# Mutating a Minibinder Against an HD Phosphohydrolase Subdomain

The target is the HD subdomain of a metal-dependent phosphohydrolase from *Cellulosilyticum*. The site is a mostly helical surface bearing nonpolar side chains and several lysines.

Target sequence: MVYRIKQFVWAMVAKMSIEEKEFVNHYLSEKEKELFYKLRVYEQKHSLRVANALKKRAGKDQQVEYIRLGLLHDIGKSEYPLNPIEKSIIVVLDHLTKGKIQKMSHLKMVKCYYYHGNISYNLLSEAGDYNLLFLEAIKDHHSAKETSNSLLKALKECDDLS

The binder has 71 residues and two helices, and it starts without a reliable modelled position on the target.

Starting sequence: SEEEERRREEREIEREFMRVARRFHRLLQQKERNEKHGHHHDQEEIQRKMEAALRQMQSLIRRLVALALQQ

Modelled complex:
């Protein structure tokens, strides 16, 4: 827990390299890039790590979809952006309160931490036409619910590792 | 050494952060008990204390960032 806070603090100084930006720009449409780059840089870096992990799991014909899943899964965090300090606080409070902090629904950190999956789903649904399993994976990636959706299974595993 | 002093200060800040976070949790529990039992008189004061604890936690994290940037 304490070392996780330290890692979030270091992430505040992270920057996207030219190579990382080129990777993102290659796989996302113009509208999707608008949504992605509204994320804080450390969230962009997280999404990139998840996309690369998903790429490694994908069959050759699935790589584009898996990469895009990783890049887009957290775009809802742009509606209530948290800096790494705020993220560290809500992570600790979620653990200590066993999720009861979510009752303070007026707090930006609560809205972002608990509801970004639904927000991501809504943003993408408005931005374009997506496969329903793709949207389901993004909406539910923090749910404990069991699923037969292979995109959701892969996203959960790669997001947890990242 | 300077690195040892820095690590010691980091651990002290982390301990203080956890102490304040546990205080926040106890205040949340008290707020819930008061709501459950209809004791609404103190809820605004508890809420103010919770928000002060959040500000204190933010200050402690900012200090930790400052130490990390000295490296």
């Amino acid at each position: 827990m304490v070392y996780r806070i330290k890692q979030f603090v270091w992430a505040m100084v992270a920057k996207m390299s030219i190579e990382e930006k080129e990777f993102v720009n290659h796989y996302l449409s113009e509208k999707e890039k608008e949504l992605f780059y509204k994320l804080r840089v450390y969230e962009q870096k997280h999404s990139l790590r998840v996309a690369n992990a998903l790429k490694k799991r994908a069959g050759k014909d699935q790589q584009v979809e898996y990469i895009r899943l990783g890049l887009l899964h957290d775009i809802g965090k742009s509606e209530y952006p948290l800096n790494p300090i705020e993220k560290s606080i809500i992570v600790v409070l979620d653990h200590l309160t066993k999720g009861k902090i979510q009752k303070m629904s007026h707090l930006k950190m609560v809205k972002c931490y608990y509801y970004h999956g639904n927000i991501s789903y809504n943003l993408l649904s408005e931005a374009g036409d997506y496969n329903l399993l793709f949207l389901e994976a993004i909406k539910d990636h923090h749910s404990a619910k069991e699923t037969s959706n292979s995109l959701l299974k892969a996203l959960k595993e790669c997001d947890d590792l990242s | 050494s300077e690195e040892e002093e820095r690590r010691r200060e980091e651990r002290e800040i982390e301990r203080e952060f956890m102490r304040v976070a546990r205080r926040f949790h106890r205040l949340l529990q008290q707020k819930e008990r008061n709501e459950k039992h209809g004791h609404h008189h103190d809820q605004e004061e508890i809420q103010r204390k919770m928000e002060a604890a959040l500000r204190q936690m933010q200050s402690l994290i900012r200090r930790l960032v400052a130490l990390a940037l000295q490296q």

All structures and binding outcomes here are computed, and none has been measured. Each mutant is built from the best design so far and compared with it. Mutations always refer to the binder.

## Glu10Met and Met57Phe

Predicted affinity falls with Glu10Met in helix 1 and Met57Phe in helix 2. A charge is removed and an aromatic ring added, but neither version docks reliably, so contacts cannot explain the loss.

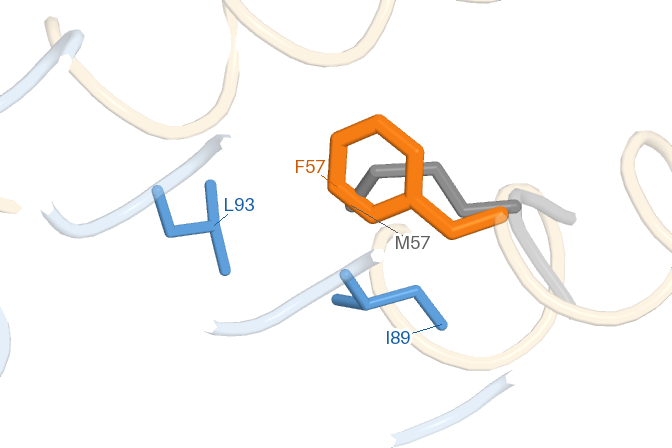
Met57Phe near target Ile89 and Leu93, with the old side chain gray, the new one orange and target residues blue. The close-ups each come from a single predicted structure, whose polar contacts are dashed; some don't hold up in repeat predictions, and the text doesn't count them.

## Phe24Tyr, His25Arg and Leu28Ser

Phe24Tyr, His25Arg and Leu28Ser, all in helix 1, are predicted to diminish binding. This stretch becomes more polar, and its placement on the target stays uncertain.

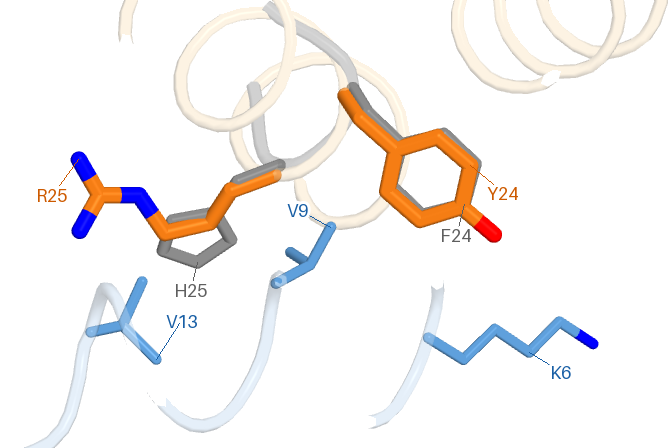
Phe24Tyr and His25Arg with target Lys6, Val9 and Val13, the old binder overlaid on the new pose.

## Glu14Tyr, Met57Gln and Gln58Met

Combining Glu14Tyr in helix 1 with Met57Gln and Gln58Met in helix 2 gives a predicted loss. Adding a ring and shifting the methionine along by one position yields no dependable interface.

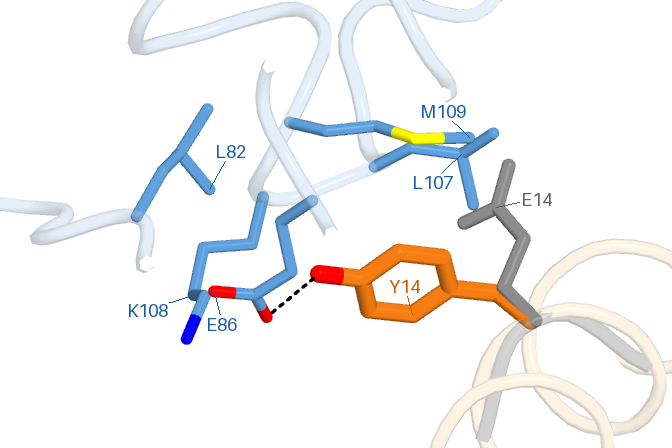
Glu14Tyr with target Leu82, Glu86 and Leu107, the old binder overlaid on the new pose.

## Met18Asn, Glu32Tyr and Met50Phe

With Met18Asn and Glu32Tyr in helix 1 and Met50Phe in helix 2, the mutant is less likely to bind, by the model. Its new amide and aromatic side chains leave the docking unresolved.

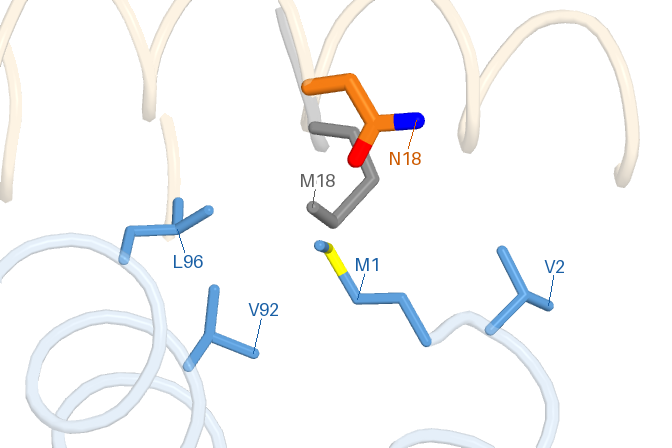
Met18Asn near target Met1, Val2, Val92 and Leu96.

## Phe17Gln, Met18Val and Leu54Phe

Phe17Gln and Met18Val in helix 1, together with Leu54Phe in helix 2, lower predicted affinity. Nonpolar bulk moves from one helix to the other, again without contacts firm enough to interpret.

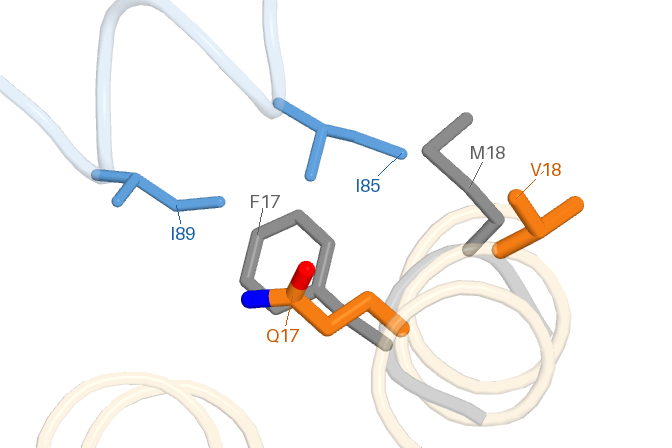
Phe17Gln and Met18Val with target Ile85 and Ile89, the old binder overlaid on the new pose.

## Glu32Pro and Leu54Ala

Glu32Pro in helix 1 and Leu54Ala in helix 2 bring a predicted loss. Proline tends to disrupt helices and alanine offers less packing surface, but with no settled pose the cause is unknown. The starting sequence remains the best design so far.

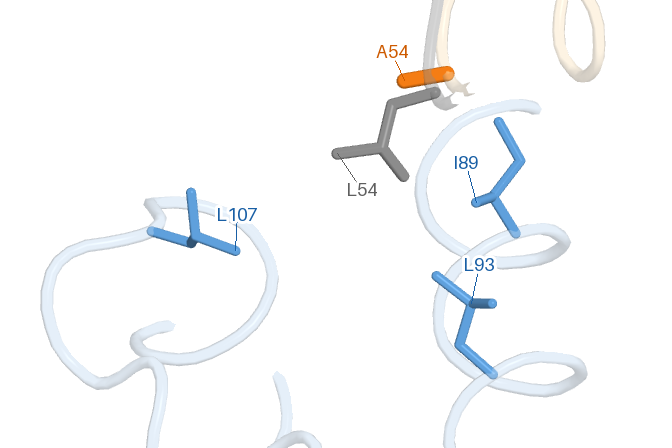
Leu54Ala near target Ile89, Leu93 and Leu107.

## His25Asn and Ile61His

Predicted affinity rises sharply with His25Asn in helix 1 and Ile61His in helix 2. The binder now takes a well-defined position. Asn25 hydrogen bonds to the backbone of target Leu96 and rests against Thr97. His61 packs against target Ile5, Ile85 and Ser88, also hydrogen bonding to the serine.

Each helix gains a polar contact that may help fix its position, although the two contributions cannot be separated. Both mutations are kept.

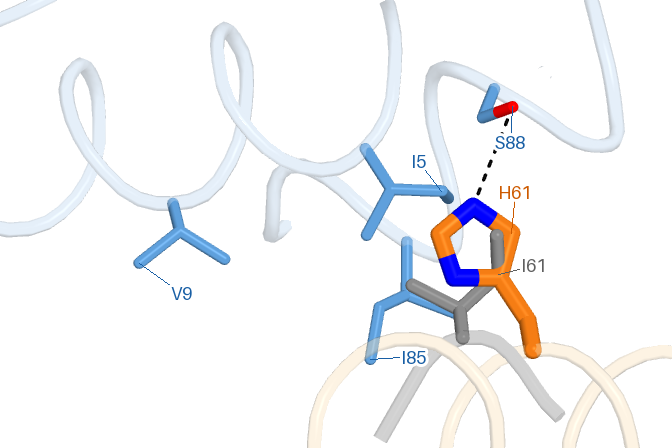
Ile61His among target Ile5, Val9, Ile85 and Ser88.

## Phe17Leu and Glu32Leu

Phe17Leu and Glu32Leu, both in helix 1, cause a large predicted loss. Phe17 lies against target Met1, Ile89 and Val92, whereas the smaller leucine only grazes Met1. Glu32 forms salt bridges with target Lys100 and Lys103, and leucine touches these lysines without balancing their charge. Either change could account for the loss, which comes despite new contact between binder Ala68 and target Lys6.

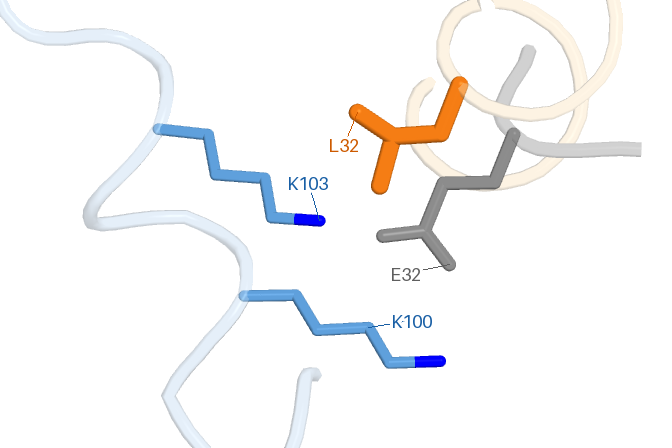
Glu32Leu beside target Lys100 and Lys103.

## Leu28Phe and Arg62Lys

Leu28Phe in helix 1 and Arg62Lys in helix 2 are predicted to weaken binding. Leu28 packs against target Thr97 and Lys100, and phenylalanine extends this to Ile101 and Met104. Position 62 brushes target Ile85 either way.

However, binder Glu32 loses its salt bridge to Lys100, Gln71 loses its hydrogen bond to target Lys6, and Asn25 shifts its packing from Thr97 to Leu96. The larger ring may gain its contacts by displacing others.

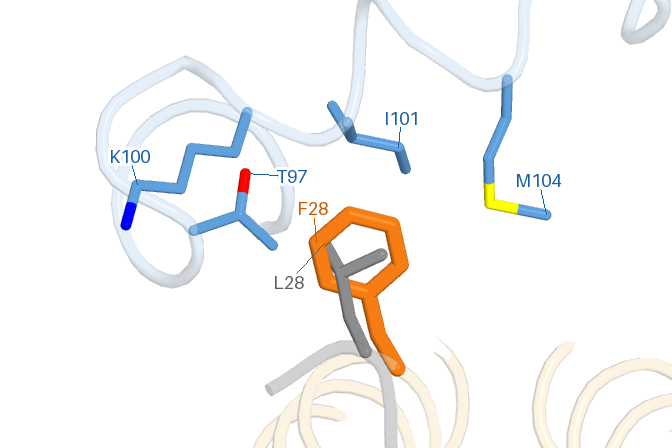
Leu28Phe against target Thr97, Lys100, Ile101 and Met104.

## Asn25Gly and Gln71Glu

Predicted affinity drops with Asn25Gly in helix 1 and Gln71Glu at the C-terminal tail. Glycine gives up the hydrogen bond to target Leu96, scarcely reaches Thr97 and may loosen the helix. Glu71 loses glutamine's hydrogen bond to target Lys6 and finds no stable partner, despite its complementary charge. Extra packing by binder Glu14 and Leu28 apparently does not compensate.

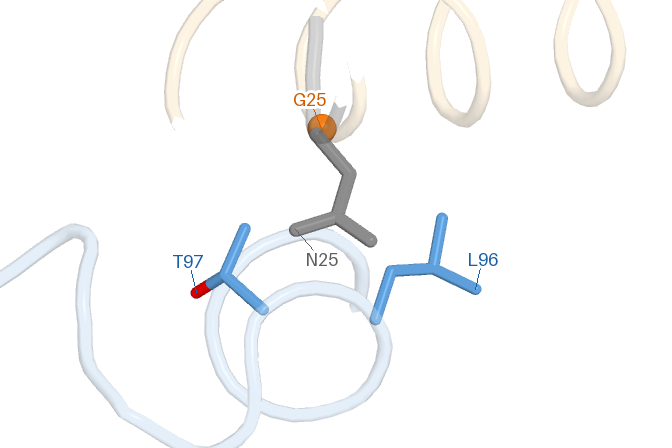
Asn25Gly beside target Leu96 and Thr97.

## Arg22Lys and Leu54Glu

Arg22Lys in helix 1 and Leu54Glu in helix 2 make the mutant far less likely to bind, by the model. It no longer docks reliably. Arg22 has only marginal contact with target Leu96, and lysine preserves its charge. Leu54 packs against target Leu107, so placing a carboxylate on that nonpolar surface is the likelier cause.

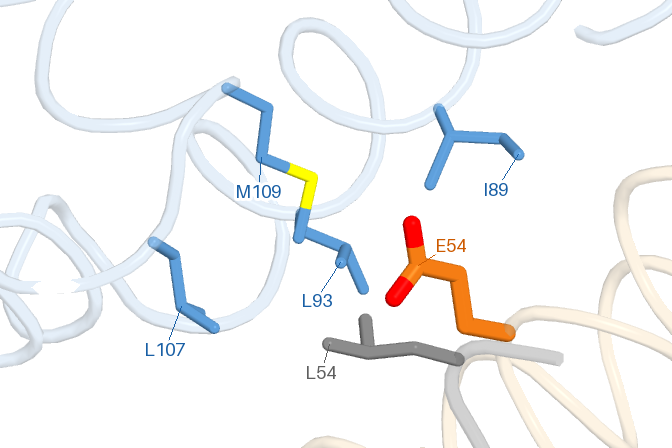
Leu54Glu near target Ile89, Leu93, Leu107 and Met109.

## Glu32Asn, Arg62Asn and Gln71Ala

A steep predicted loss follows Glu32Asn in helix 1, Arg62Asn in helix 2 and Gln71Ala in the tail. The short, neutral Asn32 forfeits the salt bridges to target Lys100 and Lys103 and hardly reaches the latter. Ala71 cannot hydrogen bond to target Lys6, while position 62 still just skims Ile85. The missing polar interactions probably outweigh new packing of binder Leu28 against target Met104.

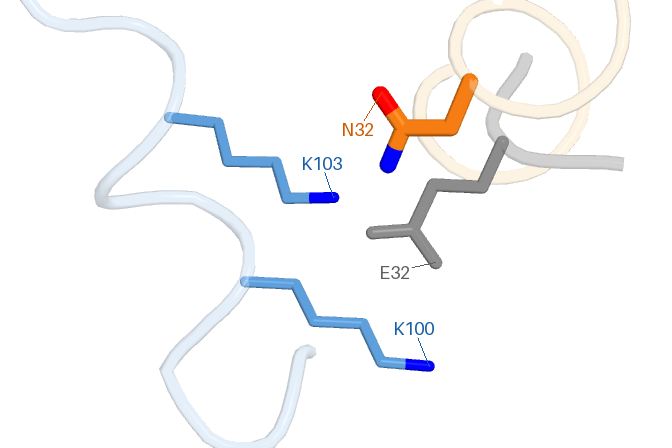
Glu32Asn beside target Lys100 and Lys103.

## Gln58Lys, His61Leu and Ala68Glu

Gln58Lys, His61Leu and Ala68Glu, all in helix 2, are predicted to boost binding. Lys58 retains glutamine's contact with target Ile89 and adds Ile85. Leu61 gives up the hydrogen bond to target Ser88 but nestles among Ile5, Ile85 and Ile89, surroundings that suit a nonpolar side chain.

Where Ala68 lightly touches target Ile5 and Lys6, glutamate forms a salt bridge with Lys6, and binder Gln71 loses its hydrogen bond to that lysine. Both packing and charge pairing may contribute, and all three mutations are carried forward.

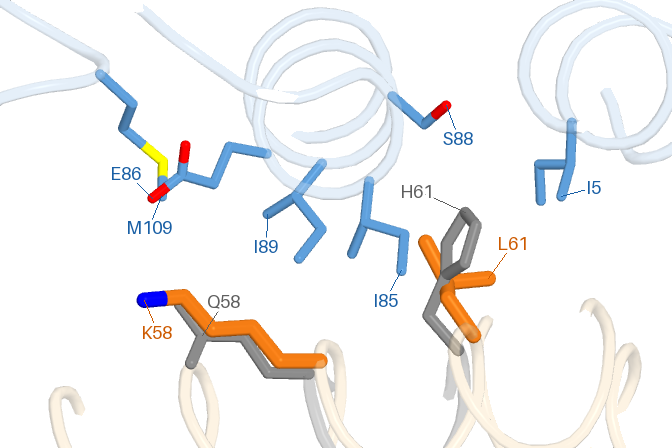
His61Leu and Gln58Lys near target Ile5, Ile85, Ser88 and Ile89.

## Glu32Leu, Leu54His and Lys58Ile

Predicted affinity falls heavily with Glu32Leu in helix 1 and Leu54His and Lys58Ile in helix 2. Leu32 again replaces the salt bridges to target Lys100 and Lys103 with simple packing. His54 contacts target Ile89 instead of Leu107, and the shorter Ile58 makes only glancing contact with Ile85 and Ile89.

Binder Leu28 gains packing, but Phe24 leaves target Met104 and Asn25 loses its hydrogen bond. Every mutant that removes Glu32 from a docked design suffers a large predicted loss, though none changes it alone.

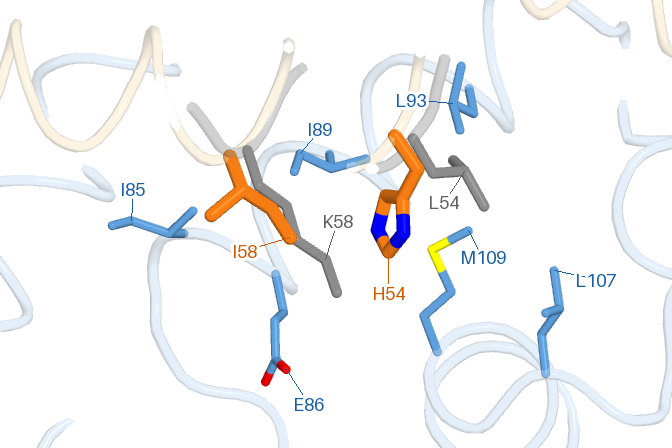
Lys58Ile and Leu54His near target Ile85, Ile89 and Leu107.

## Lys58His and Arg62Ser

Lys58His and Arg62Ser in helix 2 leave predicted affinity about the same. His58 keeps contact with target Ile85 but not Ile89, which binder Leu61 also leaves. Ser62, like arginine, only brushes Ile85. Positive charge seems dispensable at these positions, but with no clear gain, neither mutation is kept.

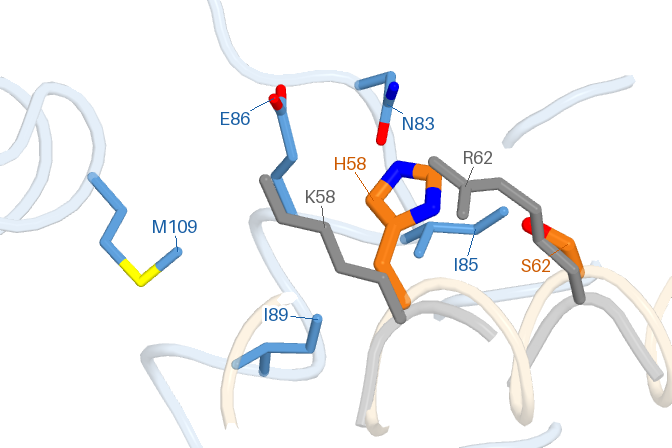
Lys58His and Arg62Ser near target Ile85, Glu86 and Ile89.

## Asn25Ala and Val65Ala

Asn25Ala in helix 1 and Val65Ala in helix 2 give a predicted gain. Ala25 packs against target Leu96, replacing asparagine's backbone hydrogen bond and Thr97 contact. Val65 rests on target Val9, whereas alanine meets Phe8 and Met12. Binder Met18, Leu28 and Leu64 gain contacts with target Ile5, Ile101 and Phe8, respectively.

Small side chains may let the helices settle closer, and alanine, unlike the glycine tried at position 25, favors helix formation. Both mutations are kept.

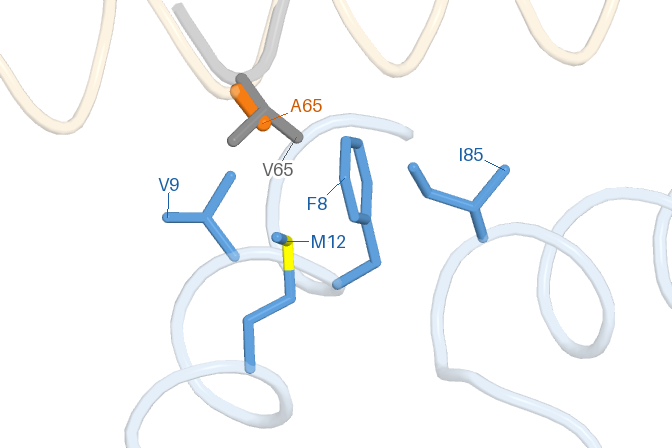
Val65Ala near target Phe8, Val9, Met12 and Ile85.

## The resulting design

The Asn25Ala and Val65Ala mutant is the best design overall, with a well-defined modelled interface and far higher predicted affinity than the starting sequence. Its net mutations are His25Ala, Gln58Lys, Ile61Leu, Val65Ala and Ala68Glu.

Final sequence: SEEEERRREEREIEREFMRVARRFARLLQQKERNEKHGHHHDQEEIQRKMEAALRQMKSLLRRLAALELQQ

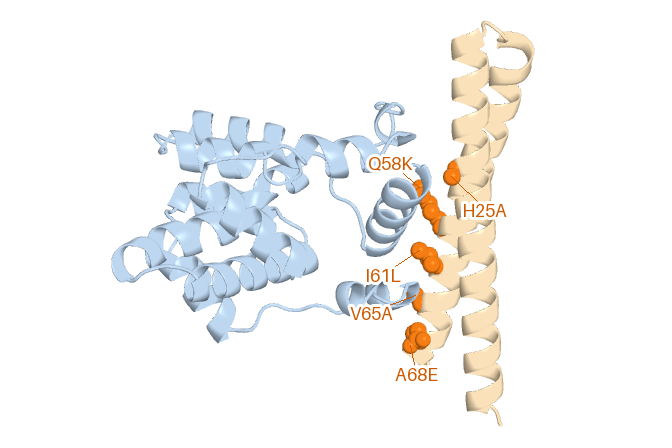
The final complex, with the target pale blue, the binder pale orange and side chains that differ from the start as orange spheres.

## What this target wants from a binder

The predictions favor broad nonpolar packing from both helices. In helix 1, Phe17 and Met18 cover target Ile5 and Val92, while Phe24 and Leu28 meet Ile101 and Met104. In helix 2, Leu54 contacts target Leu107, Met57 lies against Ile89 and Leu93, and Leu61 meets Phe8 and Ile85. Alanines at binder positions 25 and 65 fit against target Leu96 and Phe8, respectively.

The model also favors acidic partners for the flanking lysines: binder Glu32 for target Lys100 and Lys103, and binder Glu10 and Glu68 for target Lys6. Binder position 62 appears tolerant, and hydrogen bonds from positions 25 and 61 appear replaceable by packing.

The predictions argue against neutralizing Glu32 or making Leu54 polar and, more tentatively, against shrinking Phe17, enlarging Leu28 or placing glycine at position 25. Because every mutant combines mutations, each of these preferences is an inference.